# Tuning a minibinder against a putative Ppx/GppA exopolyphosphatase

The target was a putative exopolyphosphatase of the Ppx/GppA family, with this sequence: MRVGAIDCGTNSIRLLIADIDPATYAVRDIVRRMEVVRLGYGVDRTGRLDPERIVATLAMCREYAAQCREHGTVAIRFAATSASRDASNAAVFVEGVQDAFGDLGVTPEVISGAEEAALSFRGATGDLHAAGIPGPYLVVDIGGGSTEFVLGTTDVDASLSTDVGCVRLTERHLRSDPPTEAEVAAARADVEAAINAAADVVPLDRTATLVGLAGSVTTVTAHALALAAYEPTAIHLSTMDAAAMHAACDDLIAMSRADRAALPFMHPGRVDVIGGGALVWRTVIDRVVAAAGEVPIVTSEHDILDGIALSLVPRPIVP

The starting design was a 65-residue minibinder: MRKVTIDLDKGGLLAQFRDAVEEQKDEIKLVDVDFNSYADDILERIFDLEDRAEDLGIELTIEEV

A model of the two together, with the target as the first chain:
């Protein structure tokens, strides 16, 4: 089944055209694109979508529609930022998207926070199901300011967002280059407190597979694999044990900015904060092992965009 | 000088921004930006700094490649 998924966020618009096996839910990419359109530029200040950003976004929508037609997609879903409904001129954008897709019949959807979490979880775990990797999955999404913990197998069973992340820890604690042992210890204490709060809601001991998402985790994995460049196809579904992840995390935490920048897969924009992100990941791994024992640790490059695509394929009704 | 240029390709984006604020710069120009080559977390970092500059009364401009 060939589907098209579009994720139109505040800063970027993304397209996935994929073949999805309706029996196994295996996803095979045909087209995967991202373009920066900044649809949300200035909207918090003005209450309006910027006209030039609407034009840029709709230009991409027309290209995406052309690719969906070219590749013969049979179903399309377009998820959009809440700004695209709440702005005073939102109708211009919505009507523009409908016009760009024409008889493909696409309307932007603003999805609820609960469905957003469910789609993100399904996107991150869909390939694990297809590969026969056992749940329950603990999905950990390490961002700049927050880290999300989501436990489930097919559906989300429990979730919590915490106020630790790679940027927040770096700015609060990891101010030296390289970070000192005292700075790392202080940052780790914040992470431990956050995980304690998360564990009250999300039972870590039920984890059969630990799944890591986002740029900190994928960069740690690239380091563990000694990649010569950042290669998503080598990183995605890479499975490791705690010892391999600990070693990679500890290296990145201890490195100076100059040593991090010299790594062939390291994006310059992550150099400052990767130590904080690696510390979150290292601490999460420790806590999961303490609660559930040794489990496979999987890195996923997939997110809500993949979940949107999977949502277009009917799930069997389980008796 | 009240103006500074920050090159993303040199790394240390957060450190360079912090230095500019401590040196009381009025303008920051971020150069060699190739948005379409960046992952979402890098984009978020750049746009977060743009917002922080605005809150501080600093004009931040972005020069794309």
């Amino acid at each position: 089944m060939r589907v098209g998924a579009i994720d139109c966020g505040t800063n970027s618009i993304r397209l996935l055209i994929a073949d999805i096996d309706p029996a196994t839910y295996a996803v095979r990419d045909i087209v995967r694109r991202m373009e920066v359109v900044r649809l949300g530029y200035g909207v918090d200040r003005t209450g309006r979508l910027d006209p030039e950003r609407i034009v840029a976004t709709l230009a991409m929508c027309r290209e995406y529609a052309a690719q969906c037609r070219e590749h013969g997609t049979v179903a399309i879903r377009f998820a959009a930022t809440s700004a695209s409904r709440d702005a005073s001129n939102a109708a211009v954008f919505v009507e523009g998207v409908q016009d760009a897709f024409g008889d493909l019949g696409v309307t932007p959807e603003v999805i609820s926070g609960a469905e957003e979490a469910a789609l993100s979880f399904r996107g991150a775990t869909g390939d694990l199901h297809a590969a026969g990797i056992p749940g329950p999955y603990l999905v950990v999404d390490i961002g700049g300011g927050s880290t999300e913990f989501v436990l489930g197998t097919t559906d989300v069973d429990a979730s919590l967002s915490t106020d630790v992340g790679c940027v927040r820890l770096t700015e609060r604690h990891l101010r030296s280059d390289p970070p000192t042992e005292a700075e790392v210890a202080a940052a780790r204490a914040d992470v431990e407190a956050a995980i304690n709060a998360a564990a009250d809601v999300v039972p870590l001991d039920r984890t059969a597979t630990l799944v890591g998402l986002a740029g900190s985790v994928t960069t740690v994995t690239a380091h563990a694999l000694a990649l010569a460049a950042y290669e998503p196809t080598a990183i995605h579904l890479s499975t490791m044990d705690a010892a391999a992840m600990h070693a990679a995390c500890d290296d990145l935490i201890a490195m100076s900015r100059a040593d991090r920048a010299a790594l062939p897969f390291m994006h310059p924009g992550r150099v400052d904060v990767i130590g904080g992100g690696a510390l979150v990941w290292r601490t999460v791994i420790d806590r999961v092992v303490a609660a559930a024992g040794e489990v496979p640790i999987v890195t996923s490059e997939h997110d809500i965009l993949d979940g949107i695509a999977l949502s277009l394929v009917p799930r069997p009704i389980v008796p | 000088m009240r103006k500074v240029t920050i090159d993303l390709d040199k790394g240390g984006l957060l450190a360079q921004f912090r230095d500019a604020v401590e040196e009381q710069k009025d303008e920051i120009k971020l150069v060699d930006v190739d948005f379409n080559s960046y992952a979402d977390d890098i984009l978020e970092r750049i746009f977060d700094l743009e917002d922080r500059a605005e809150d501080l009364g600093i004009e931040l401009t972005i020069e794309e490649v």

One side of the site was formed by target residues H267 to V273, with V167, E171, R175 and R257 nearby. There, the start of the binder's first helix made backbone hydrogen bonds to target D272, while its second helix laid I42 against target H267, G269 and R270. On the other side, binder F35, L43 and F47 covered a patch around target V36. Salt bridges joined binder D40, D41, E50 and R52 to target R14, R270, R38 and E171, respectively.

All structures and binding effects here were predicted, not measured, and could be mistaken. Every mutation was in the binder, and each mutant was built on and compared with the baseline, meaning the best design up to that point.

## 1. G12A/I42A

Binder G12, in the loop before the first helix, only brushed target R257, V271 and D272. Binder I42 rested on target H267, G269 and R270.

With alanine at both positions, predicted binding was far weaker, and the mutant was dropped. It could not be placed reliably on the target. Shortening I42 may have removed needed packing, or the loop may have needed glycine's backbone freedom, but the two effects could not be separated.

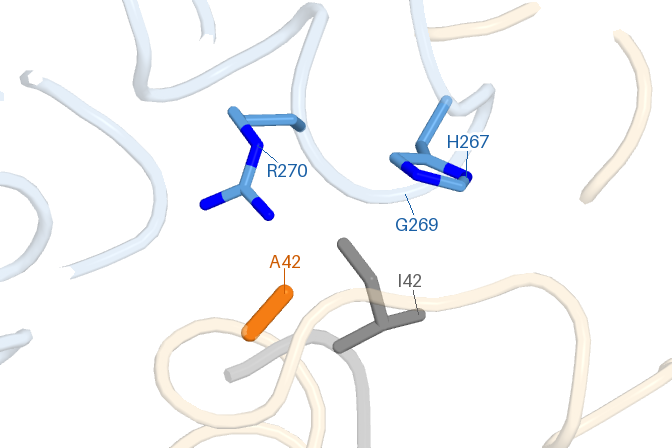
I42A is shown with the old side chain in gray, the new one in orange, and target H267, G269 and R270 in blue. In every panel, a dashed line is a polar contact in that particular model; some don't hold up in repeat predictions, and the text doesn't count them.

## 2. I42E

This mutation put a negative charge where isoleucine had presented a nonpolar surface to target H267, G269 and R270.

Predicted binding was essentially unchanged, so the baseline kept I42. The glutamate lay against target R270 and formed a salt bridge with it, which plausibly made up for the lost packing on H267 and G269. Elsewhere, binder S37 gained a hydrogen bond to target H267, and binder R18 came near the similarly charged target R257.

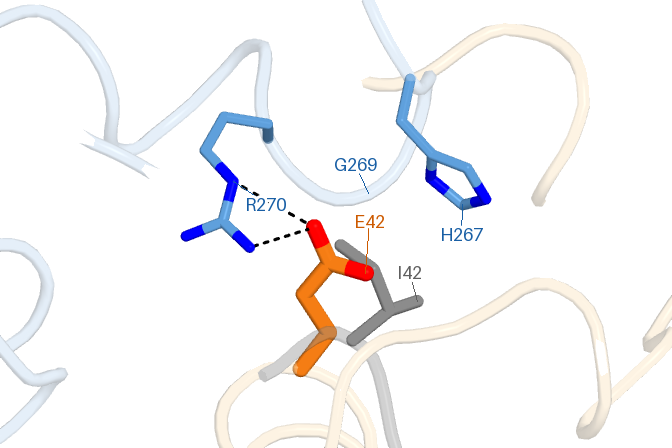
I42E is shown beside target H267, G269 and R270.

## 3. I42N

The same isoleucine, seated on target H267, G269 and R270, was changed to asparagine, which is polar but neutral.

This was expected to hurt binding badly, and the starting design remained the baseline. No dependable bound arrangement emerged. Asparagine probably offered neither the nonpolar fit of isoleucine nor the compensating charge of glutamate.

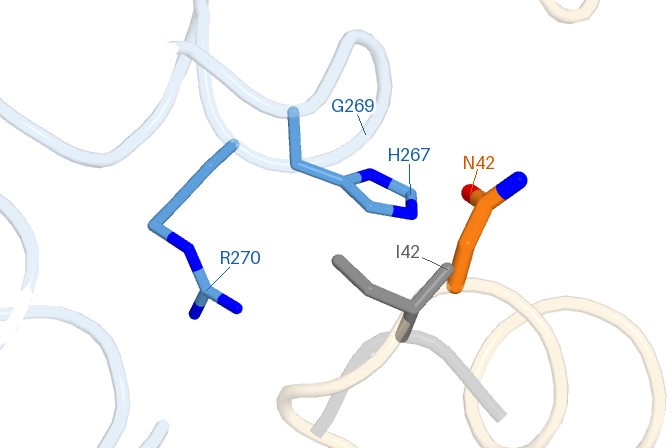
I42N appears with target H267, G269 and R270.

## 4. L8F

Binder L8, in the loop leading toward the first helix, made only glancing contact with target P268 and G269.

With phenylalanine there, predicted binding was stronger, and L8F entered the baseline. The ring packed against target H267, P268 and G269. Its broad face likely covered a surface that leucine had hardly reached: histidine and proline rings are good partners for aromatics, and glycine leaves the backbone accessible.

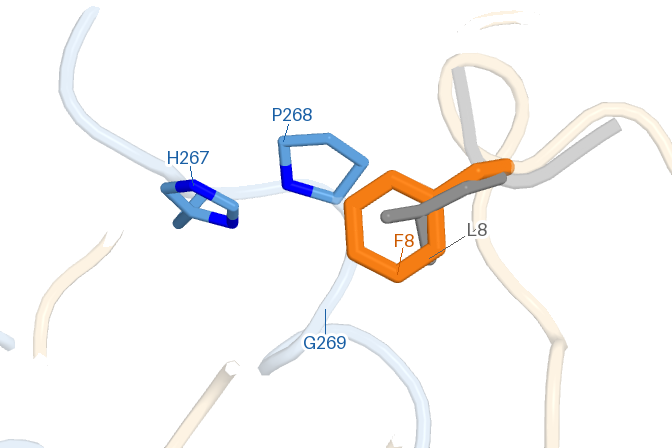
L8F is shown next to target H267, P268 and G269.

## 5. L13F

At the start of the first helix, binder L13 was hydrogen-bonded through its backbone to target D272.

Phenylalanine was expected to help, and the baseline became L8F/L13F. Binder F13 kept the backbone bond and added packing on target G269, so the gain may have come from putting the side chain to use as well. Binder A15 also settled against target R257. Binder R18 and R45 came near target R257 and R270, respectively, but any repulsion between these arginines was apparently outweighed.

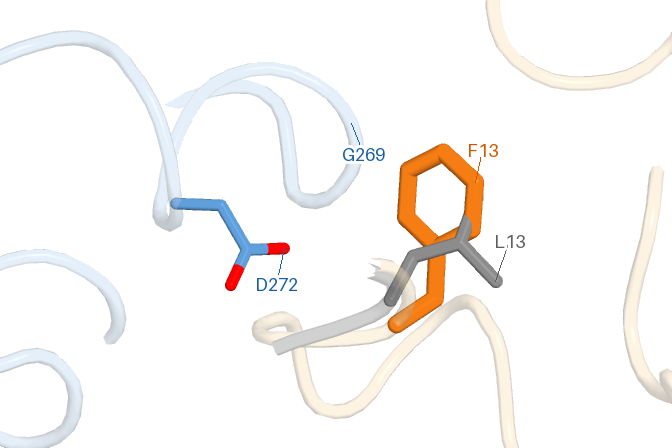
L13F is shown with target G269 and D272.

## 6. R45Y

Binder R45, in the second helix, leaned on target V167 and held its positive charge near target R270.

Tyrosine made predicted binding weaker and was not kept. It preserved the V167 contact and removed the charge conflict, while binder L14 gained packing on target T170 and E171. However, binder F8 lost its contact with target P268, and binder F13 came away from target G269. Relieving a local repulsion seems to have cost more useful packing elsewhere.

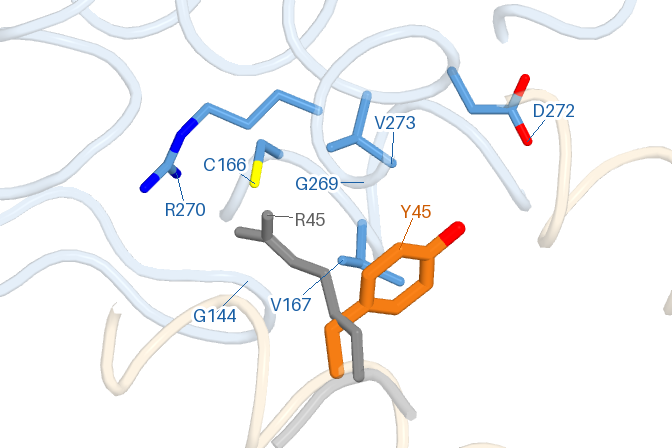
R45Y is shown among target residues including V167, G269 and R270.

## 7. I42L

Binder I42, still against target H267, G269 and R270, was exchanged for its isomer, leucine.

Predicted binding was much weaker, so isoleucine stayed. Leucine touched the same target residues, and binder R45 no longer sat close to the charge of target R270, so the contacts did not explain the loss. The position of the side-chain branch may have mattered to the fit. Nonpolar character alone was evidently not enough.

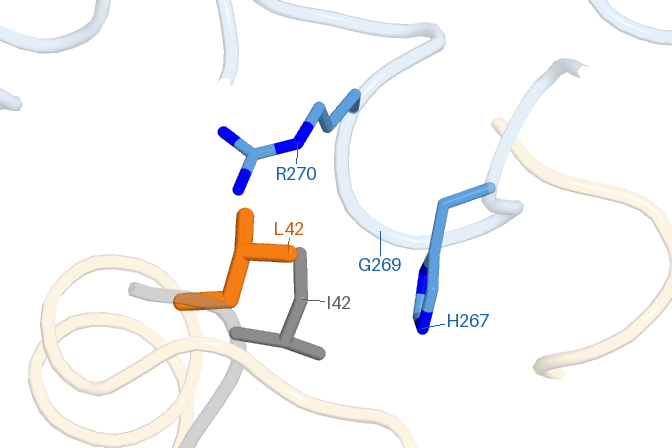
I42L is drawn with target H267, G269 and R270.

## 8. Y38F/R45Y

Binder Y38, in the loop before the second helix, lay against target H267. Its hydroxyl was removed, and binder R45, beside target V167 and R270, became tyrosine.

The pair was expected to hurt severely and was discarded. There was no trustworthy model of the complex to inspect. Since R45Y alone had cost less on this baseline, Y38F probably added to the damage.

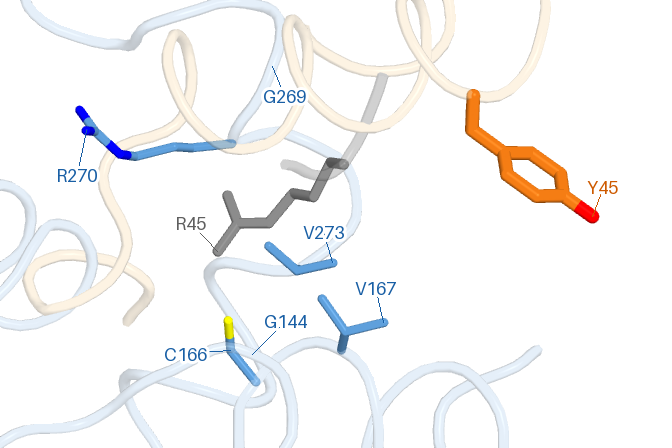
R45Y is shown near target V167, G269 and R270, with the mutant laid onto the earlier design's pose.

## 9. E22Q

Binder E22, on the first helix, formed a salt bridge with target R175. Glutamine has nearly the same shape but no charge.

Predicted binding was weaker, and E22 was retained. The glutamine made no lasting contact with the target, which suggested that charge attraction was what had held this side chain to R175.

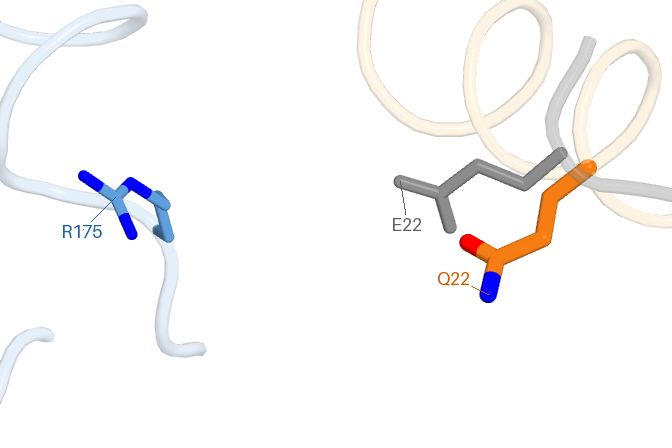
E22Q is shown beside target R175.

## 10. D9Q

Binder D9, a loop residue that only grazed target P268, was replaced by the longer, neutral glutamine.

The mutation was expected neither to help nor to hurt, and the baseline stood. Glutamine grazed P268 just as lightly. Unlike binder E22, this acidic residue had no salt bridge to the target to lose, which may be why its charge was dispensable.

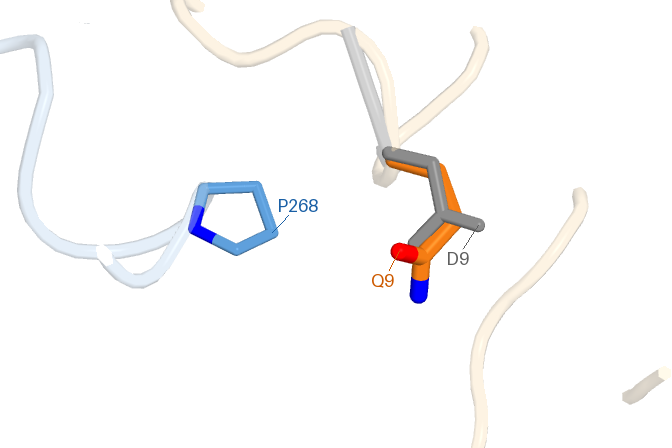
D9Q appears next to target P268.

## 11. R45Y/L56N

Both mutations fell in the second helix. Binder R45 touched target V167 and lay near R270, whereas binder L56 had no persistent contact with the target.

Predicted binding was far weaker, and neither mutation was carried forward. Binder Y45 packed against target V167 and V273 and hydrogen-bonded to the G269 backbone, while binder N56 found no partner. Other contacts formed too, but binder A15 lost both its packing on target R257 and its backbone bond to target D272. Asparagine is a poor helix former and might have unsettled the binder's own fold, although L56N was never tested alone.

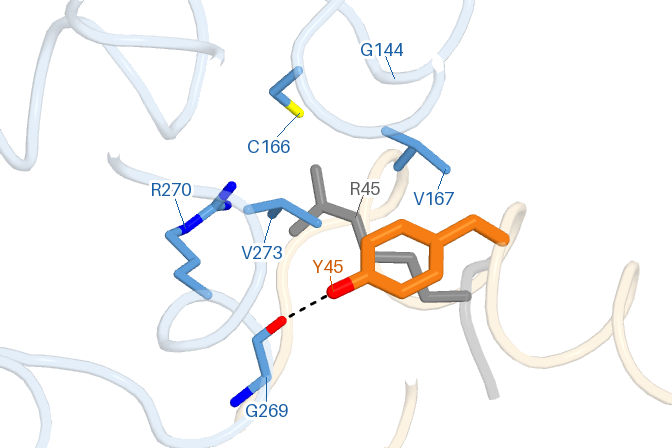
R45Y is shown with target residues including V167, G269 and V273.

## 12. K10Q/R45Y

Binder K10, in the early loop, skimmed target A261. It became glutamine, while tyrosine replaced binder R45 next to target V167 and R270.

Together they were expected to hurt greatly, leaving the baseline as it was. Binder Q10 had no stable target contact, and Y45 rested on target V167 and V273. Binder L14 and N36 gained contacts, but F8, F13 and A15 lost their packing on target P268, G269 and R257, respectively. That loosening was a plausible cause, though the effect of K10Q by itself remained unknown.

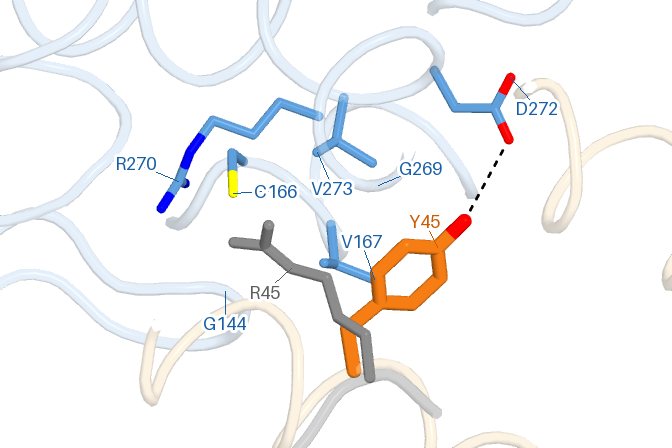
R45Y is drawn amid target residues including V167, R270 and V273.

## 13. F13Y/E54A

Binder F13 covered target G269 and bonded through its backbone to target D272. Binder E54, in the second helix, had only marginal contact with the target's R45.

Predicted binding was weaker, and the mutant was set aside. Binder Y13 still covered G269 but lacked the bond to D272, A54 made no consistent contact, and binder F8 slipped off target P268. The added hydroxyl may have shifted the start of the first helix, but a contribution from E54A could not be excluded.

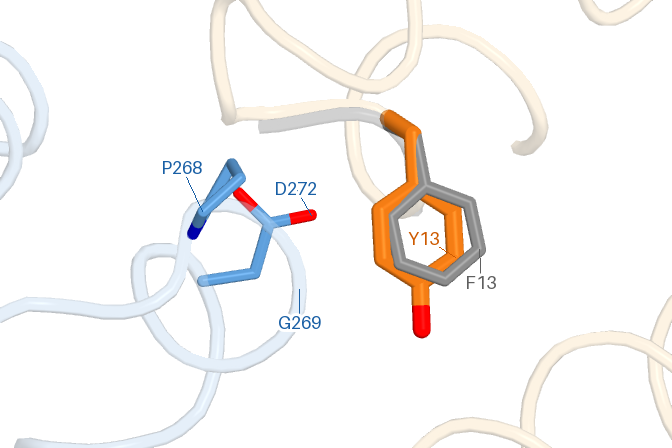
F13Y is shown with target P268, G269 and D272.

## 14. Y38F

Here the only change was removal of the hydroxyl from binder Y38, which packed against target H267.

This was expected to hurt binding heavily, so tyrosine stayed. The mutant had no well-defined position on the target, showing that Y38F could produce that result without R45Y. The hydroxyl appeared to matter, but the contacts did not reveal why, since they included no hydrogen bond from it to the target.

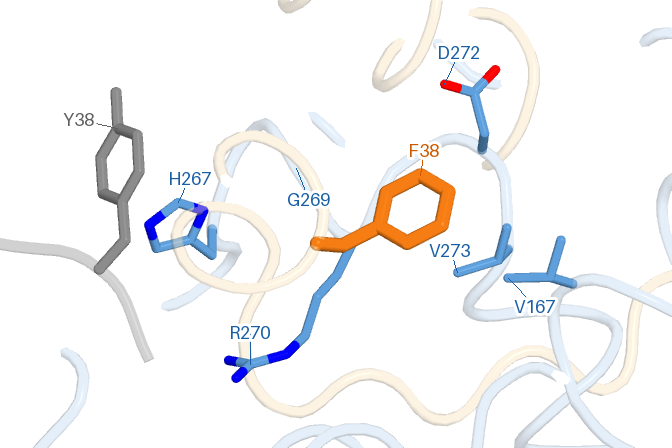
Y38F is shown near target H267, G269 and R270, with the mutant superimposed on the earlier design's pose.

## 15. R18N

Binder R18, in the first helix, sat near two other positive residues, target R175 and R257.

With asparagine in its place, predicted binding was far weaker, and R18 was kept. The shorter side chain scarcely reached target E171, and binder A15 lost its packing on target R257. Arginine's reach and its greater preference for helices may have been worth more than the relief from repulsion.

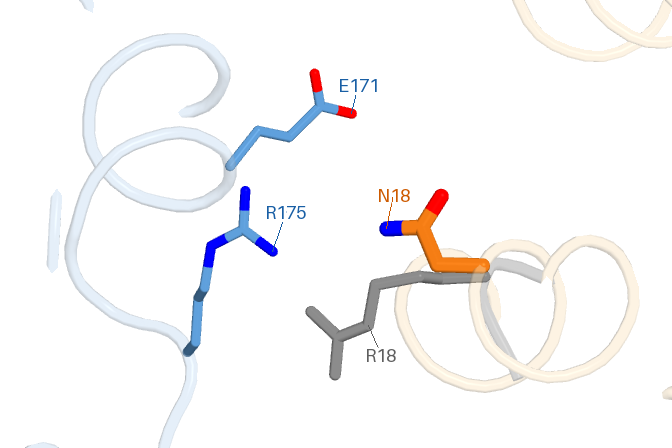
R18N is shown with target E171 and R175.

## 16. D32N/A39E

Both positions lay in loop segments between the binder's helices. D32 had no regular contact with the target, and A39 just reached target R270.

Predicted binding was stronger, and both mutations joined L8F/L13F in the baseline. Binder E39 formed a salt bridge with target R270, despite lying near the negative target E301, while N32 remained without a target partner. The new bridge was the likeliest explanation, but neither mutation was tested separately.

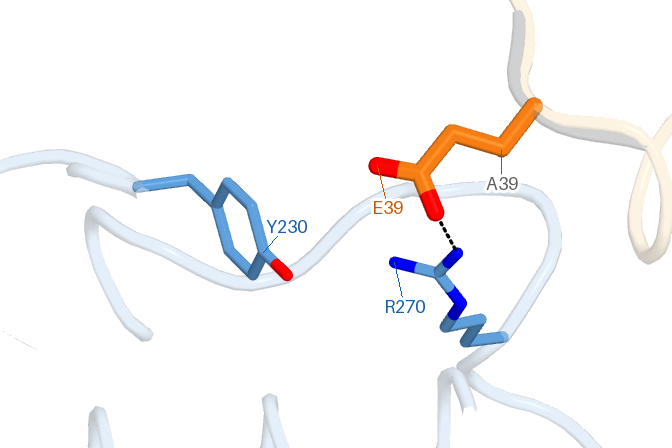
A39E is shown beside target Y230 and R270.

## 17. R45Y

In the updated baseline, binder R45 still lay against target V167 and close to R270 when it was changed to tyrosine.

The mutation was expected to hurt substantially and was not adopted. Tyrosine kept the V167 contact, and binder L14 again gained target T170 and E171. Meanwhile, binder F8, F13 and A15 lost their packing on target H267, G269 and R257, respectively. As before, tyrosine here seemed to reseat the binder at the expense of contacts around the start of its first helix.

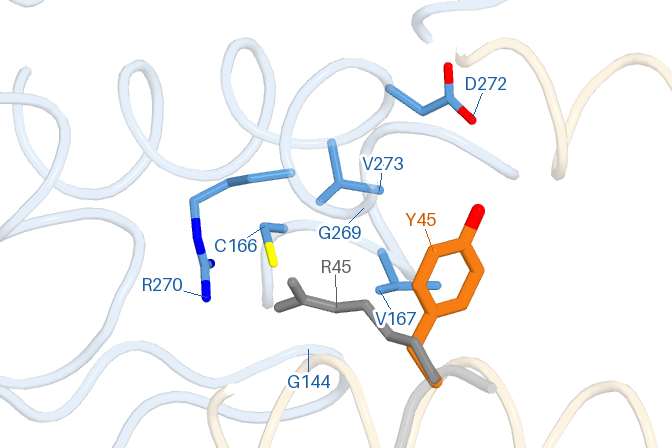
R45Y appears among target residues including V167, G269, R270 and D272.

## The final design and what this target wants

The best design was L8F/L13F/D32N/A39E, with a confidently modelled interface and far stronger predicted binding than the start. Its sequence was: MRKVTIDFDKGGFLAQFRDAVEEQKDEIKLVNVDFNSYEDDILERIFDLEDRAEDLGIELTIEEV

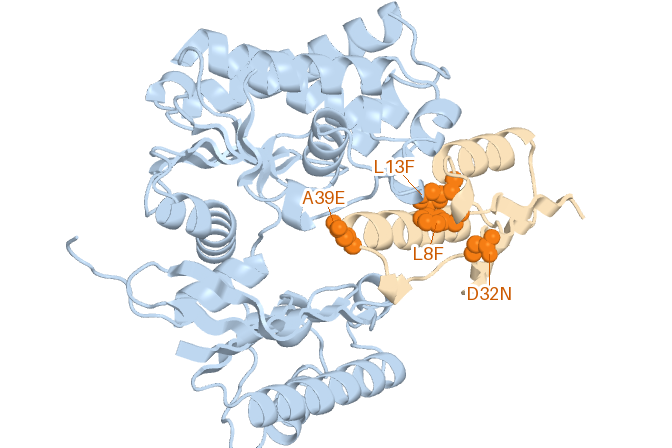
The whole final complex is shown with the target in pale blue, the binder in pale orange, and side chains that differ from the start as orange spheres.

The predictions favored close coverage of target H267 to R270, using phenylalanine at binder positions 8 and 13, tyrosine at 38 and isoleucine at 42. Glutamate was the only tolerated replacement tried at 42, probably because it paired with target R270. The backbone of binder residues 13 to 15 bonded to target D272. Binder F35, L43 and F47 supplied nonpolar cover around target V36, though they were never varied.

The predictions also favored acidic side chains facing the target's arginines. The clearest case was binder E22 with target R175. Binder E39, introduced together with D32N, joined D41 at target R270, and binder E50 paired with target R38. Even so, arginine was preferred to the alternatives tried at binder positions 18 and 45, despite nearby positive charges.

The changes to avoid, by these predictions, were alanine at 12 and 42 together, asparagine or leucine at 42, loss of the hydroxyl at 38, loss of the charge at 22, asparagine at 18 and tyrosine at 45. A swap that looked conservative, or that removed an apparent repulsion, still had to be judged by its effect on the whole interface.